# Designing an antibody Fv against a Myrtoideae ubiquitin-like protein

A tyrosine on a β-strand is the landmark of this site on a ubiquitin-like domain-containing protein from Myrtoideae. Beside the strands lies a helical surface that mixes hydrophobic and charged side chains.

Target sequence: MAAPITSIGTERIDVRVRGQDDRILYFKINRTARLSRLFNIYCERRQLDVQTVQFLYEGNRITGNQTPQALGLEDGAELCAFVHQTGGGRQQHGHPISR

Starting Fv: VH: EVQLVESGGGLVQPGGSLRLSCAASGFTLSDYEMHWVRQAPGKGLEWVAATVPFAGSTTYADSVKGRFTISADTSKNTAYLQMNSLRAEDTAVYYCARRSLDVDDERPYWGQGTLVTVSS VL: DIQMTQSPSSLSASVGDRVTITCRASQSVSSYLAWYQQKPGKAPKLLIYSASTLQSGVPSRFSGSRSGTDFTLTISSLQPEDFATYYCQQYLDLWTFGQGTKVEIK

Predicted structure:
Amino acid sequence: MAAPITSIGTERIDVRVRGQDDRILYFKINRTARLSRLFNIYCERRQLDVQTVQFLYEGNRITGNQTPQALGLEDGAELCAFVHQTGGGRQQHGHPISR
Amino acid sequence: EVQLVESGGGLVQPGGSLRLSCAASGFTLSDYEMHWVRQAPGKGLEWVAATVPFAGSTTYADSVKGRFTISADTSKNTAYLQMNSLRAEDTAVYYCARRSLDVDDERPYWGQGTLVTVSS
Amino acid sequence: DIQMTQSPSSLSASVGDRVTITCRASQSVSSYLAWYQQKPGKAPKLLIYSASTLQSGVPSRFSGSRSGTDFTLTISSLQPEDFATYYCQQYLDLWTFGQGTKVEIK
């Protein structure tokens, strides 16, 4: 379903963010809000520099300028957060490169 | 109208147990993060515990870990604090509070409190 | 574990005075900071949330501000009913509170 029905364009969805340590934080966000709001709050709570964290949805890198609506996120969506490895590769753990 | 009503406080002897209730109305409890905060007589405010009811996650202050259990019954729209092995220092007014999980809605909302006295 | 250091612990002021109370967070709490007023025998009353947003029904003489990890509650013209203890609270993670500031009016 590419275009869910919203009554006034302010509908909020549940989103969870799983860190590398499997700690999960839970948020509600308006479907039209920029994800940078959520990324910043997540990083603040985890005491991380947001510039060092890569966010993924279903294995694909997502950015703070995108919205849940534009990405087609549905209620209960799970994002993953990985800290960039400085000078590291795109290897297994912390899979830092999305397509 | 949003309301949080705490109940179940009272006088209990050291080593005893007590269960506090926080009845929510005007909102769906499972949409929020629920907290307990306490204030000993003449003292400041101290956070005690939190839960995200729909996920079942719980977090506790070190001072109560292993003795207190926070829980929720979403069918009754009520959060609970089970307090075991009570000590005199647990004497306080206990407040229930909610925090929005919404990134834009940051207002905490509090109940009126229920008094727990632990004394011989 | 985020520590909130509130100052002063008490102050005395006259009606009409400008009063300033500060809280410092030991690490960033973004704007997730609330201010409460508490009178003896009563539950805390929310004054300010999101660092600077005035709660509905709270007089406009109350205001809040943020500079980095430093937060300020200001009462622009103290009134007799403002005698109370004031607390700051961070609610970003694992809620913590300042120790309180008692405001006495002469």
């Amino acid at each position: 379903m590419a275009a869910p029905i919203t009554s006034i364009g302010t509908e909020r969805i549940d989103v969870r963010v799983r860190g590398q340590d499997d700690r999960i934080l839970y948020f509600k966000i308006n479907r039209t809000a920029r994800l940078s709001r959520l990324f910043n709050i997540y990083c603040e709570r985890r005491q991380l520099d947001v510039q060092t964290v890569q966010f993924l949805y279903e294995g694909n890198r997502i950015t703070g300028n995108q919205t849940p609506q534009a990405l087609g996120l549905e209620d209960g969506a799970e994002l993953c957060a990985f800290v960039h490895q400085t000078g590291g590769g795109r290897q297994q753990h912390g899979h830092p490169i999305s397509r | 109208e949003v309301q949080l009503v705490e109940s179940g406080g009272g006088l209990v002897q050291p080593g005893g147990s007590l269960r506090l209730s926080c009845a929510a109305s005007g909102f769906t409890l499972s949409d929020y993060e629920m907290h307990w905060v306490r204030q000993a007589p003449g003292k400041g405010l101290e956070w005690v515990a939190a839960t995200v009811p729909f996920a079942g996650s719980t977090t506790y202050a070190d001072s109560v870990k292993g003795r207190f259990t926070i829980s929720a019954d979403t069918s009754k729209n009520t959060a609970y604090l089970q307090m075991n092995s009570l000590r005199a220092e647990d004497t306080a007014v206990y407040y229930c509070a909610r925090r929005s999980l919404d990134v834009d809605d940051e207002r905490p909302y509090w109940g009126q409190g229920t008094l727990v006295t632990v004394s011989s | 574990d985020i520590q909130m250091t509130q100052s002063p612990s008490s102050l005395s002021a006259s009606v009409g005075d400008r009063v300033t109370i500060t809280c410092r967070a030991s690490q960033s709490v973004s704007s997730y900071l609330a201010w409460y007023q508490q009178k003896p025998g009563k539950a805390p009353k929310l004054l300010i949330y999101s660092a600077s947003t005035l709660q509905s029904g709270v007089p406009s003489r109350f205001s809040g501000s943020r500079s980095g990890t430093d937060f300020t509650l200001t009462i622009s013209s103290l009134q007799p009913e403002d005698f109370a203890t004031y607390y700051c609270q961070q609610y970003l993670d694992l809620w913590t509170f300042g120790q309180g500031t008692k405001v006495e009016i002469k």

Every structure and every effect on binding described here is computed by a predictive model, not measured. Binder residues carry HC or LC for the heavy or light chain, and unprefixed residues belong to the target. Numbering is sequential along each chain rather than by an antibody scheme. Each variant is made from the baseline, the best design so far, and compared with it.

1. HC S57V leaves the prediction about level. In CDR-H2, serine only grazes target Y26, and the more hydrophobic valine does no more. A salt bridge appears between HC E33 and R45 without evident benefit, and serine stays.

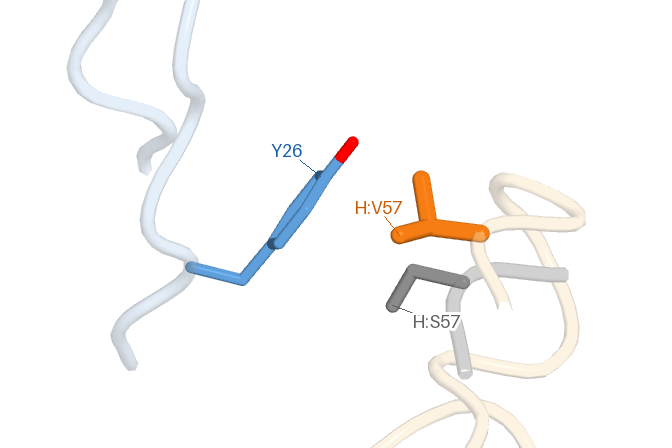
HC S57V beside target Y26, with the old side chain gray, the new one orange and the target's residues blue. Only one of the repeated predictions is pictured each time, with dashes for its possible hydrogen bonds; the description keeps to bonds found in a majority of the models.

2. HC F54R + LC L92Q is computed to be strongly unfavorable. In the baseline, HC F54 of CDR-H2 rests against Y26, while LC L92 of CDR-L3 lies against E44 and R45 and makes a backbone hydrogen bond to R45. The variant cannot be placed reliably on the target. Losing hydrophobic packing is a plausible cause, but neither replacement can be singled out.

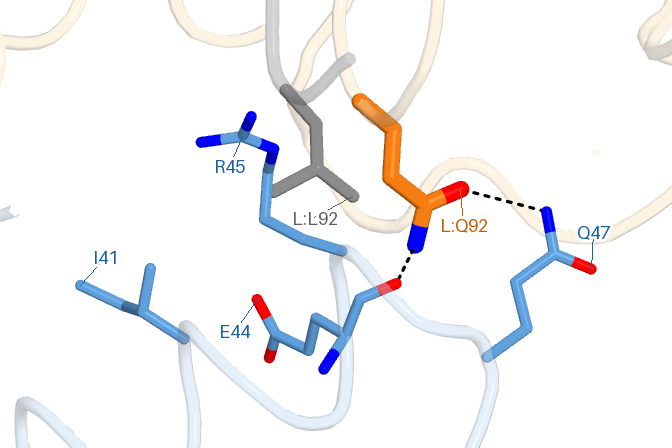
LC L92Q with target I41, E44, R45 and Q47.

3. HC S57D comes out ahead in the prediction and becomes the baseline. Where serine hardly reached Y26, aspartate packs against it and forms a hydrogen bond. A carboxylate is a good acceptor for a tyrosine hydroxyl, which may explain why it helps where valine does not. Elsewhere, LC Y32 gains contact with R45, LC L92 trades E44 for Q47, and HC V103 leaves L38.

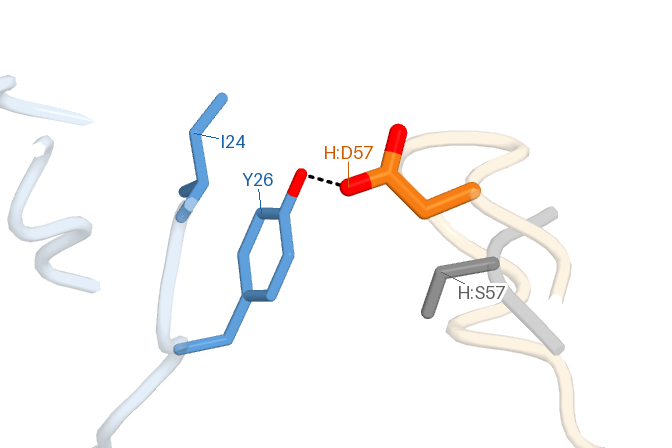
HC S57D with target I24 and Y26.

4. LC S28T makes no clear difference to the score and is not kept. This CDR-L1 position hydrogen-bonds to Q47 through the backbone with either residue, so the added methyl group appears to have little to contribute.

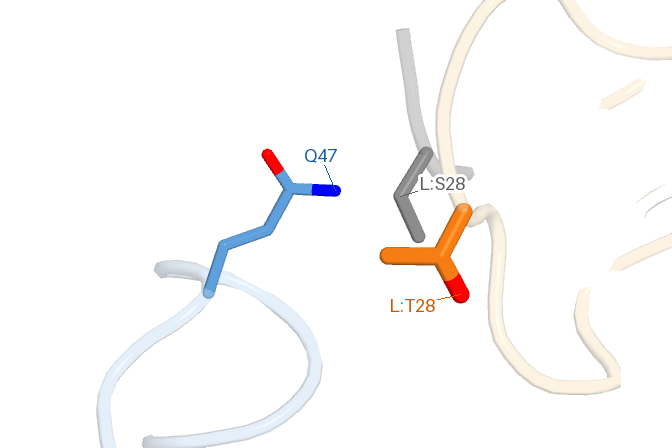
LC S28T with target Q47.

5. HC E106D is computed to be about neutral, so glutamate stays. The shorter CDR-H3 side chain loses its salt bridge to R45, while LC Y32 exchanges packing on R45 for a hydrogen bond to E44. Either the bridge matters little or the new bond compensates.

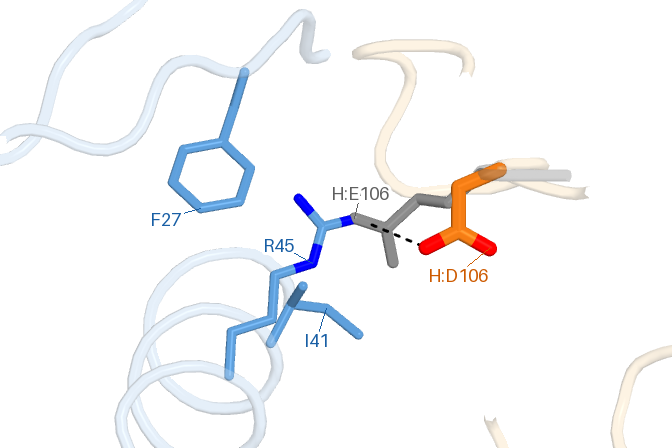
HC E106D with target F27, I41 and R45.

6. With LC L92Y, the Fv is expected to be a much weaker binder. Leucine fits against R45 and Q47 and makes its backbone hydrogen bond to R45, whereas tyrosine yields no trustworthy arrangement of the complex. The larger, rigid ring may not fit at this end of the helix. Leucine stays.

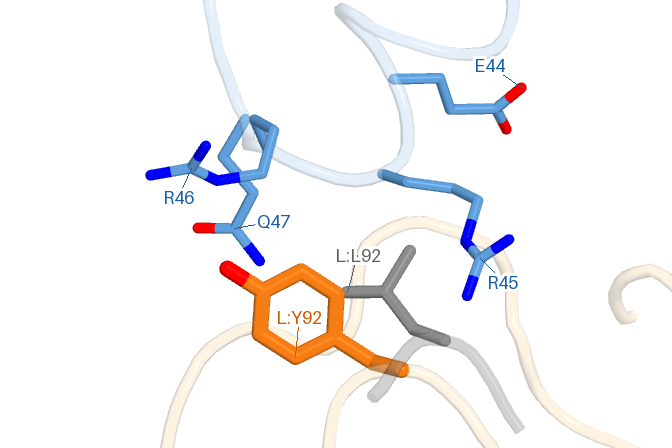
LC L92Y with target E44, R45, R46 and Q47.

7. HC V52F is inferior by the score and is dropped. Both side chains contact Y26 from CDR-H2, but with phenylalanine present, HC D57 no longer packs there. The ring probably crowds its neighbor, and a new salt bridge from HC E33 to R45 does not make up the difference.

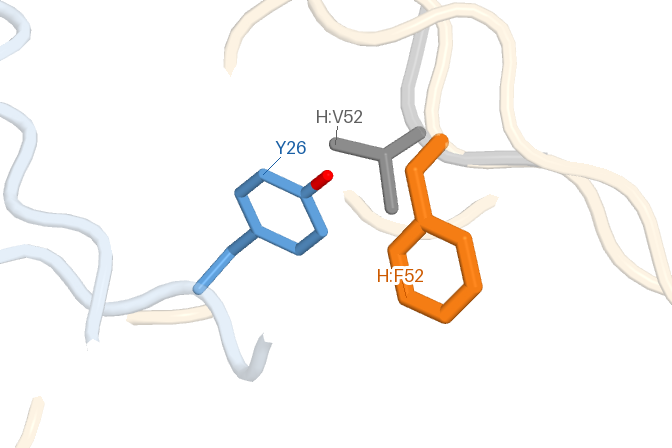
HC V52F with target Y26.

8. HC E106Y + HC R107F falls far behind in the prediction. The pair removes the acid that bridges to R45 and an arginine with no lasting target contact, and the binding mode becomes uncertain. Since losing that bridge is tolerated in variant 5, adjacent aromatic rings may instead be disturbing CDR-H3. Their separate effects are unknown.

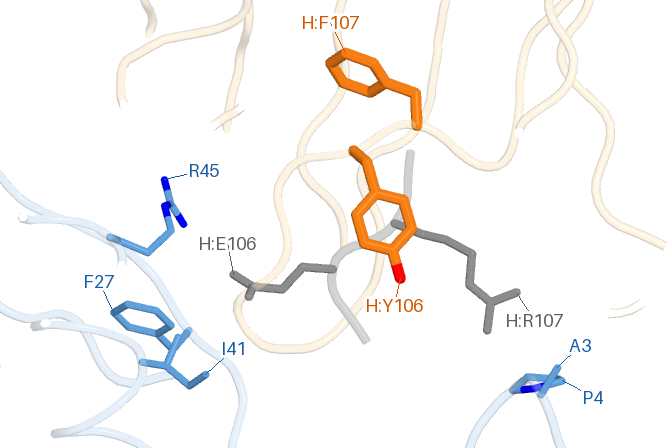
HC E106Y + HC R107F laid onto the earlier design's pose, with target A3, P4, F27, I41 and R45.

9. HC D102E + LC S56Y scores about the same as the baseline, and neither is kept. In CDR-H3, glutamate preserves the packing and salt bridge with R12 and also reaches K28. LC position 56, in CDR-L2, has no stable target contact with either residue. HC V103 regains L38, but HC D104 loses a salt bridge to R12.

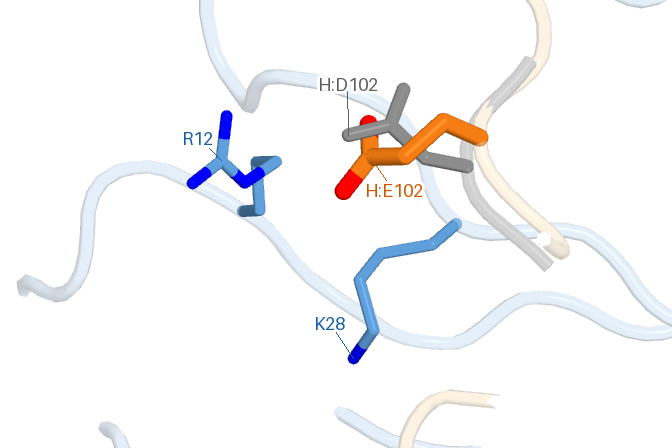
HC D102E with target R12 and K28.

10. For LC S30K, the prediction is essentially unchanged. The CDR-L1 serine's hydrogen bond to E44 gives way to packing by lysine, with no salt bridge despite the opposite charges. LC Y32 picks up a hydrogen bond to E44, perhaps offsetting the loss. Serine stays.

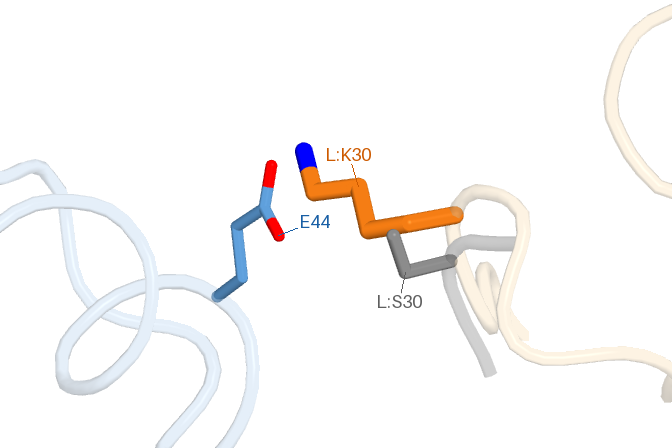
LC S30K with target E44.

11. LC V29D comes out even in the prediction and is set aside. Neither residue at this CDR-L1 position steadily engages the target. Nearby contacts are simply exchanged, with LC Y32 moving from R45 to I41 and LC L92 from Q47 to E44.

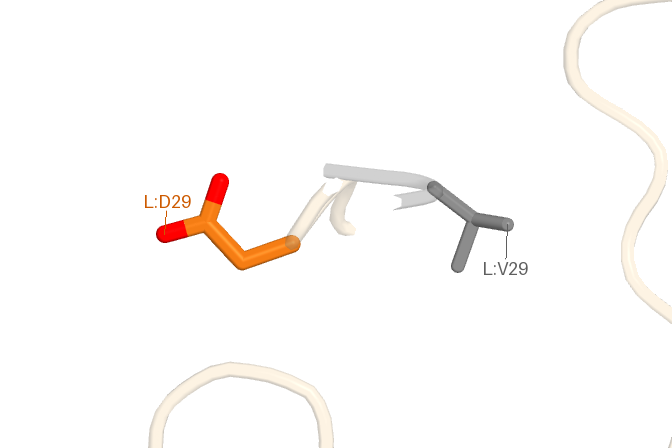
LC V29D, with the old binder laid onto the new pose and no target residue near enough to draw.

12. HC L101R + LC Y32W is superior by the score, and both replacements enter the baseline. In CDR-H3, arginine retains leucine's packing on Y26 and F27 and its backbone-to-backbone hydrogen bond with K28. It adds a salt bridge to D14 and packing on K28, despite that lysine's like charge. In CDR-L1, tryptophan lies against hydrophobic I41, where tyrosine lay against R45. Among other shifts, HC E33 takes over the R45 salt bridge from HC E106. Both replacements make chemical sense, so the credit cannot be divided.

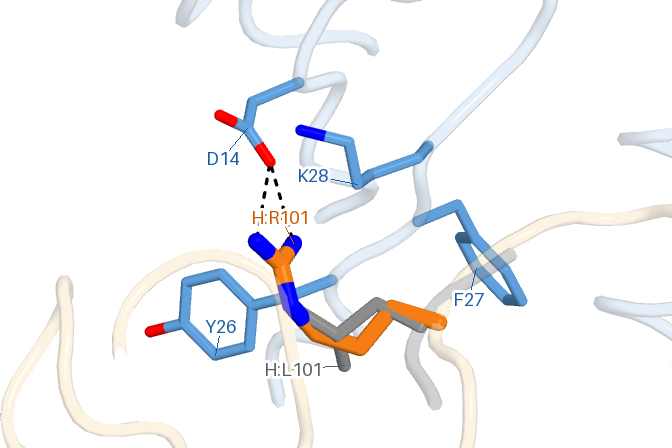
HC L101R with target D14, Y26, F27 and K28.

13. HC R107G is expected to give a stronger binder and is carried forward. Neither residue holds a target contact, so direct interactions do not explain the gain. Glycine may let CDR-H3 settle differently: HC D104 recovers its salt bridge to R12 and LC W32 hydrogen-bonds to E44, although packing is lost between HC V103 and F27 and between LC Q27 and target Q47.

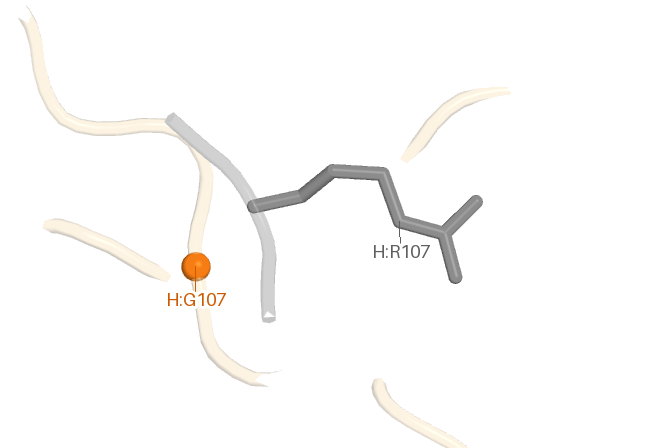
HC R107G, with no target residue near enough to draw.

14. HC D57S + HC R101W is computed to be highly unfavorable. Serine gives up the hydrogen bond and packing with Y26, and HC V52 also loses that ring. Tryptophan keeps the strand packing and the backbone bond to K28 but cannot form a salt bridge to D14. Variant 3 suggests that the reversion contributes, while tryptophan's share remains unknown. The baseline stands.

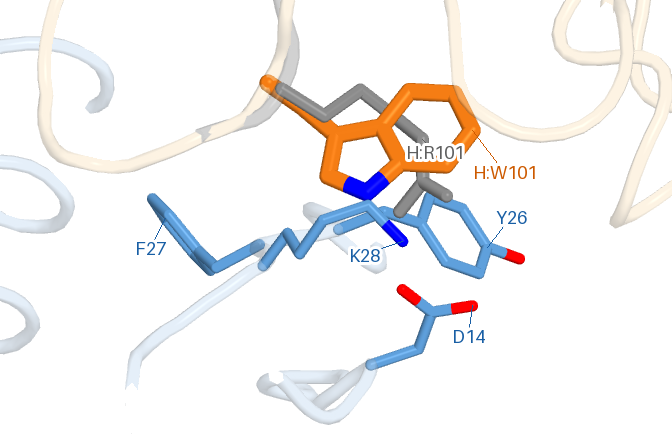
HC R101W with target D14, Y26, F27 and K28.

15. HC D104N is neither superior nor inferior by the score, and aspartate stays. The neutral amide forfeits the CDR-H3 salt bridges to R12 and R37, while HC V103 gains packing on R37. Such bridges may be worth less than they look, because pairing charges means giving up some of their hydration.

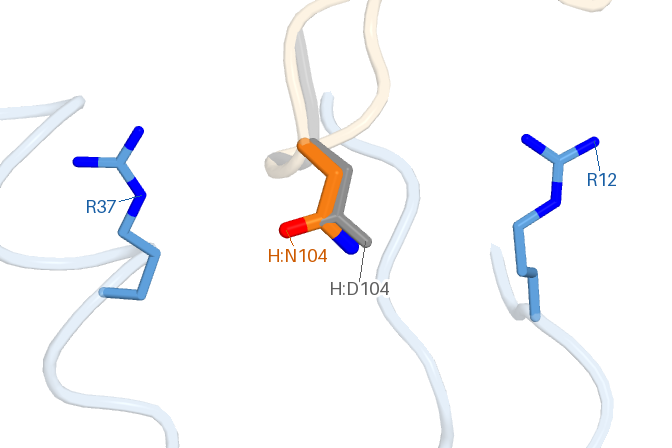
HC D104N with target R12 and R37.

16. HC F54N + HC R101I comes out behind in the prediction and is discarded. Asparagine trades phenylalanine's packing on D14 and Y26 for a hydrogen bond to D14. Isoleucine maintains the strand packing and backbone bond but loses the D14 salt bridge. Either loss could be responsible.

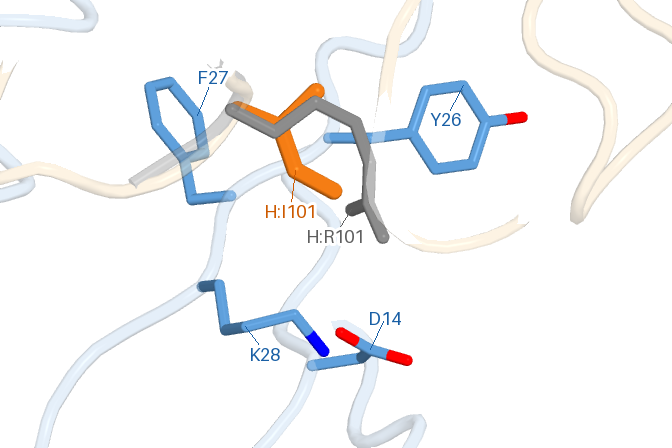
HC R101I with target D14, Y26, F27 and K28.

17. HC E33L + HC F54L is expected to bind about as well as the baseline and is not adopted. CDR-H1 loses its salt bridge to R45, and HC L54 merely brushes D14 and no longer packs on Y26. HC R101 gains a hydrogen bond to the F27 backbone. This tolerance hints, without proving, that losing arginine is the larger cost in variant 16.

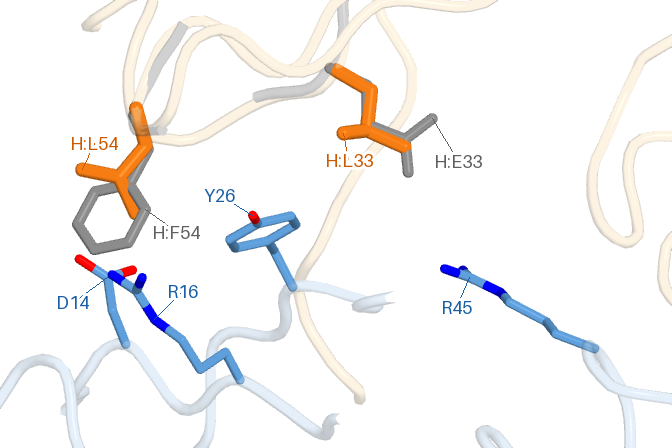
HC E33L + HC F54L with target D14, R16, Y26 and R45.

The best design overall is variant 13, which carries HC S57D + HC L101R + HC R107G + LC Y32W. It is far superior to the start by the score, and its interface is predicted with confidence.

Final Fv: VH: EVQLVESGGGLVQPGGSLRLSCAASGFTLSDYEMHWVRQAPGKGLEWVAATVPFAGDTTYADSVKGRFTISADTSKNTAYLQMNSLRAEDTAVYYCARRSRDVDDEGPYWGQGTLVTVSS VL: DIQMTQSPSSLSASVGDRVTITCRASQSVSSWLAWYQQKPGKAPKLLIYSASTLQSGVPSRFSGSRSGTDFTLTISSLQPEDFATYYCQQYLDLWTFGQGTKVEIK

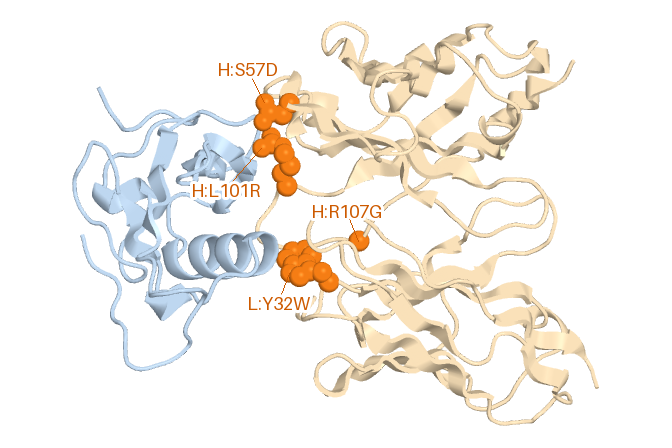
The whole final complex, with the target pale blue, the binder pale orange and the side chains that differ from the start as orange spheres.

On the target's strands, the predictions favor a binder that surrounds Y26 and pairs with the K28 backbone. Around Y26, they prefer a compact hydrophobic residue at HC 52 and a hydrogen-bond acceptor such as aspartate at HC 57, while HC 54 appears to accept leucine as well as phenylalanine. HC 101 and HC 103 supply the backbone pairing. Arginine at HC 101 also reaches D14, and HC V103, never varied here, packs against I29, L38 and I41.

Along the helix, the predictions favor leucine at LC 92 and tryptophan at LC 32, the latter tested only together with HC R101. Glycine is preferred at HC 107, away from direct contact. Binder acids face the target's R12, R23, K28, R37 and R45, though the bridges from HC E33, HC D104 and HC E106 each appear dispensable. The changes to avoid are aromatic bulk at HC 52, at LC 92 or at HC 106 and HC 107 together, and combinations that strip away the polar contacts to Y26 and D14. Polar residues at HC 54 also deserve caution, although that evidence comes only from paired replacements.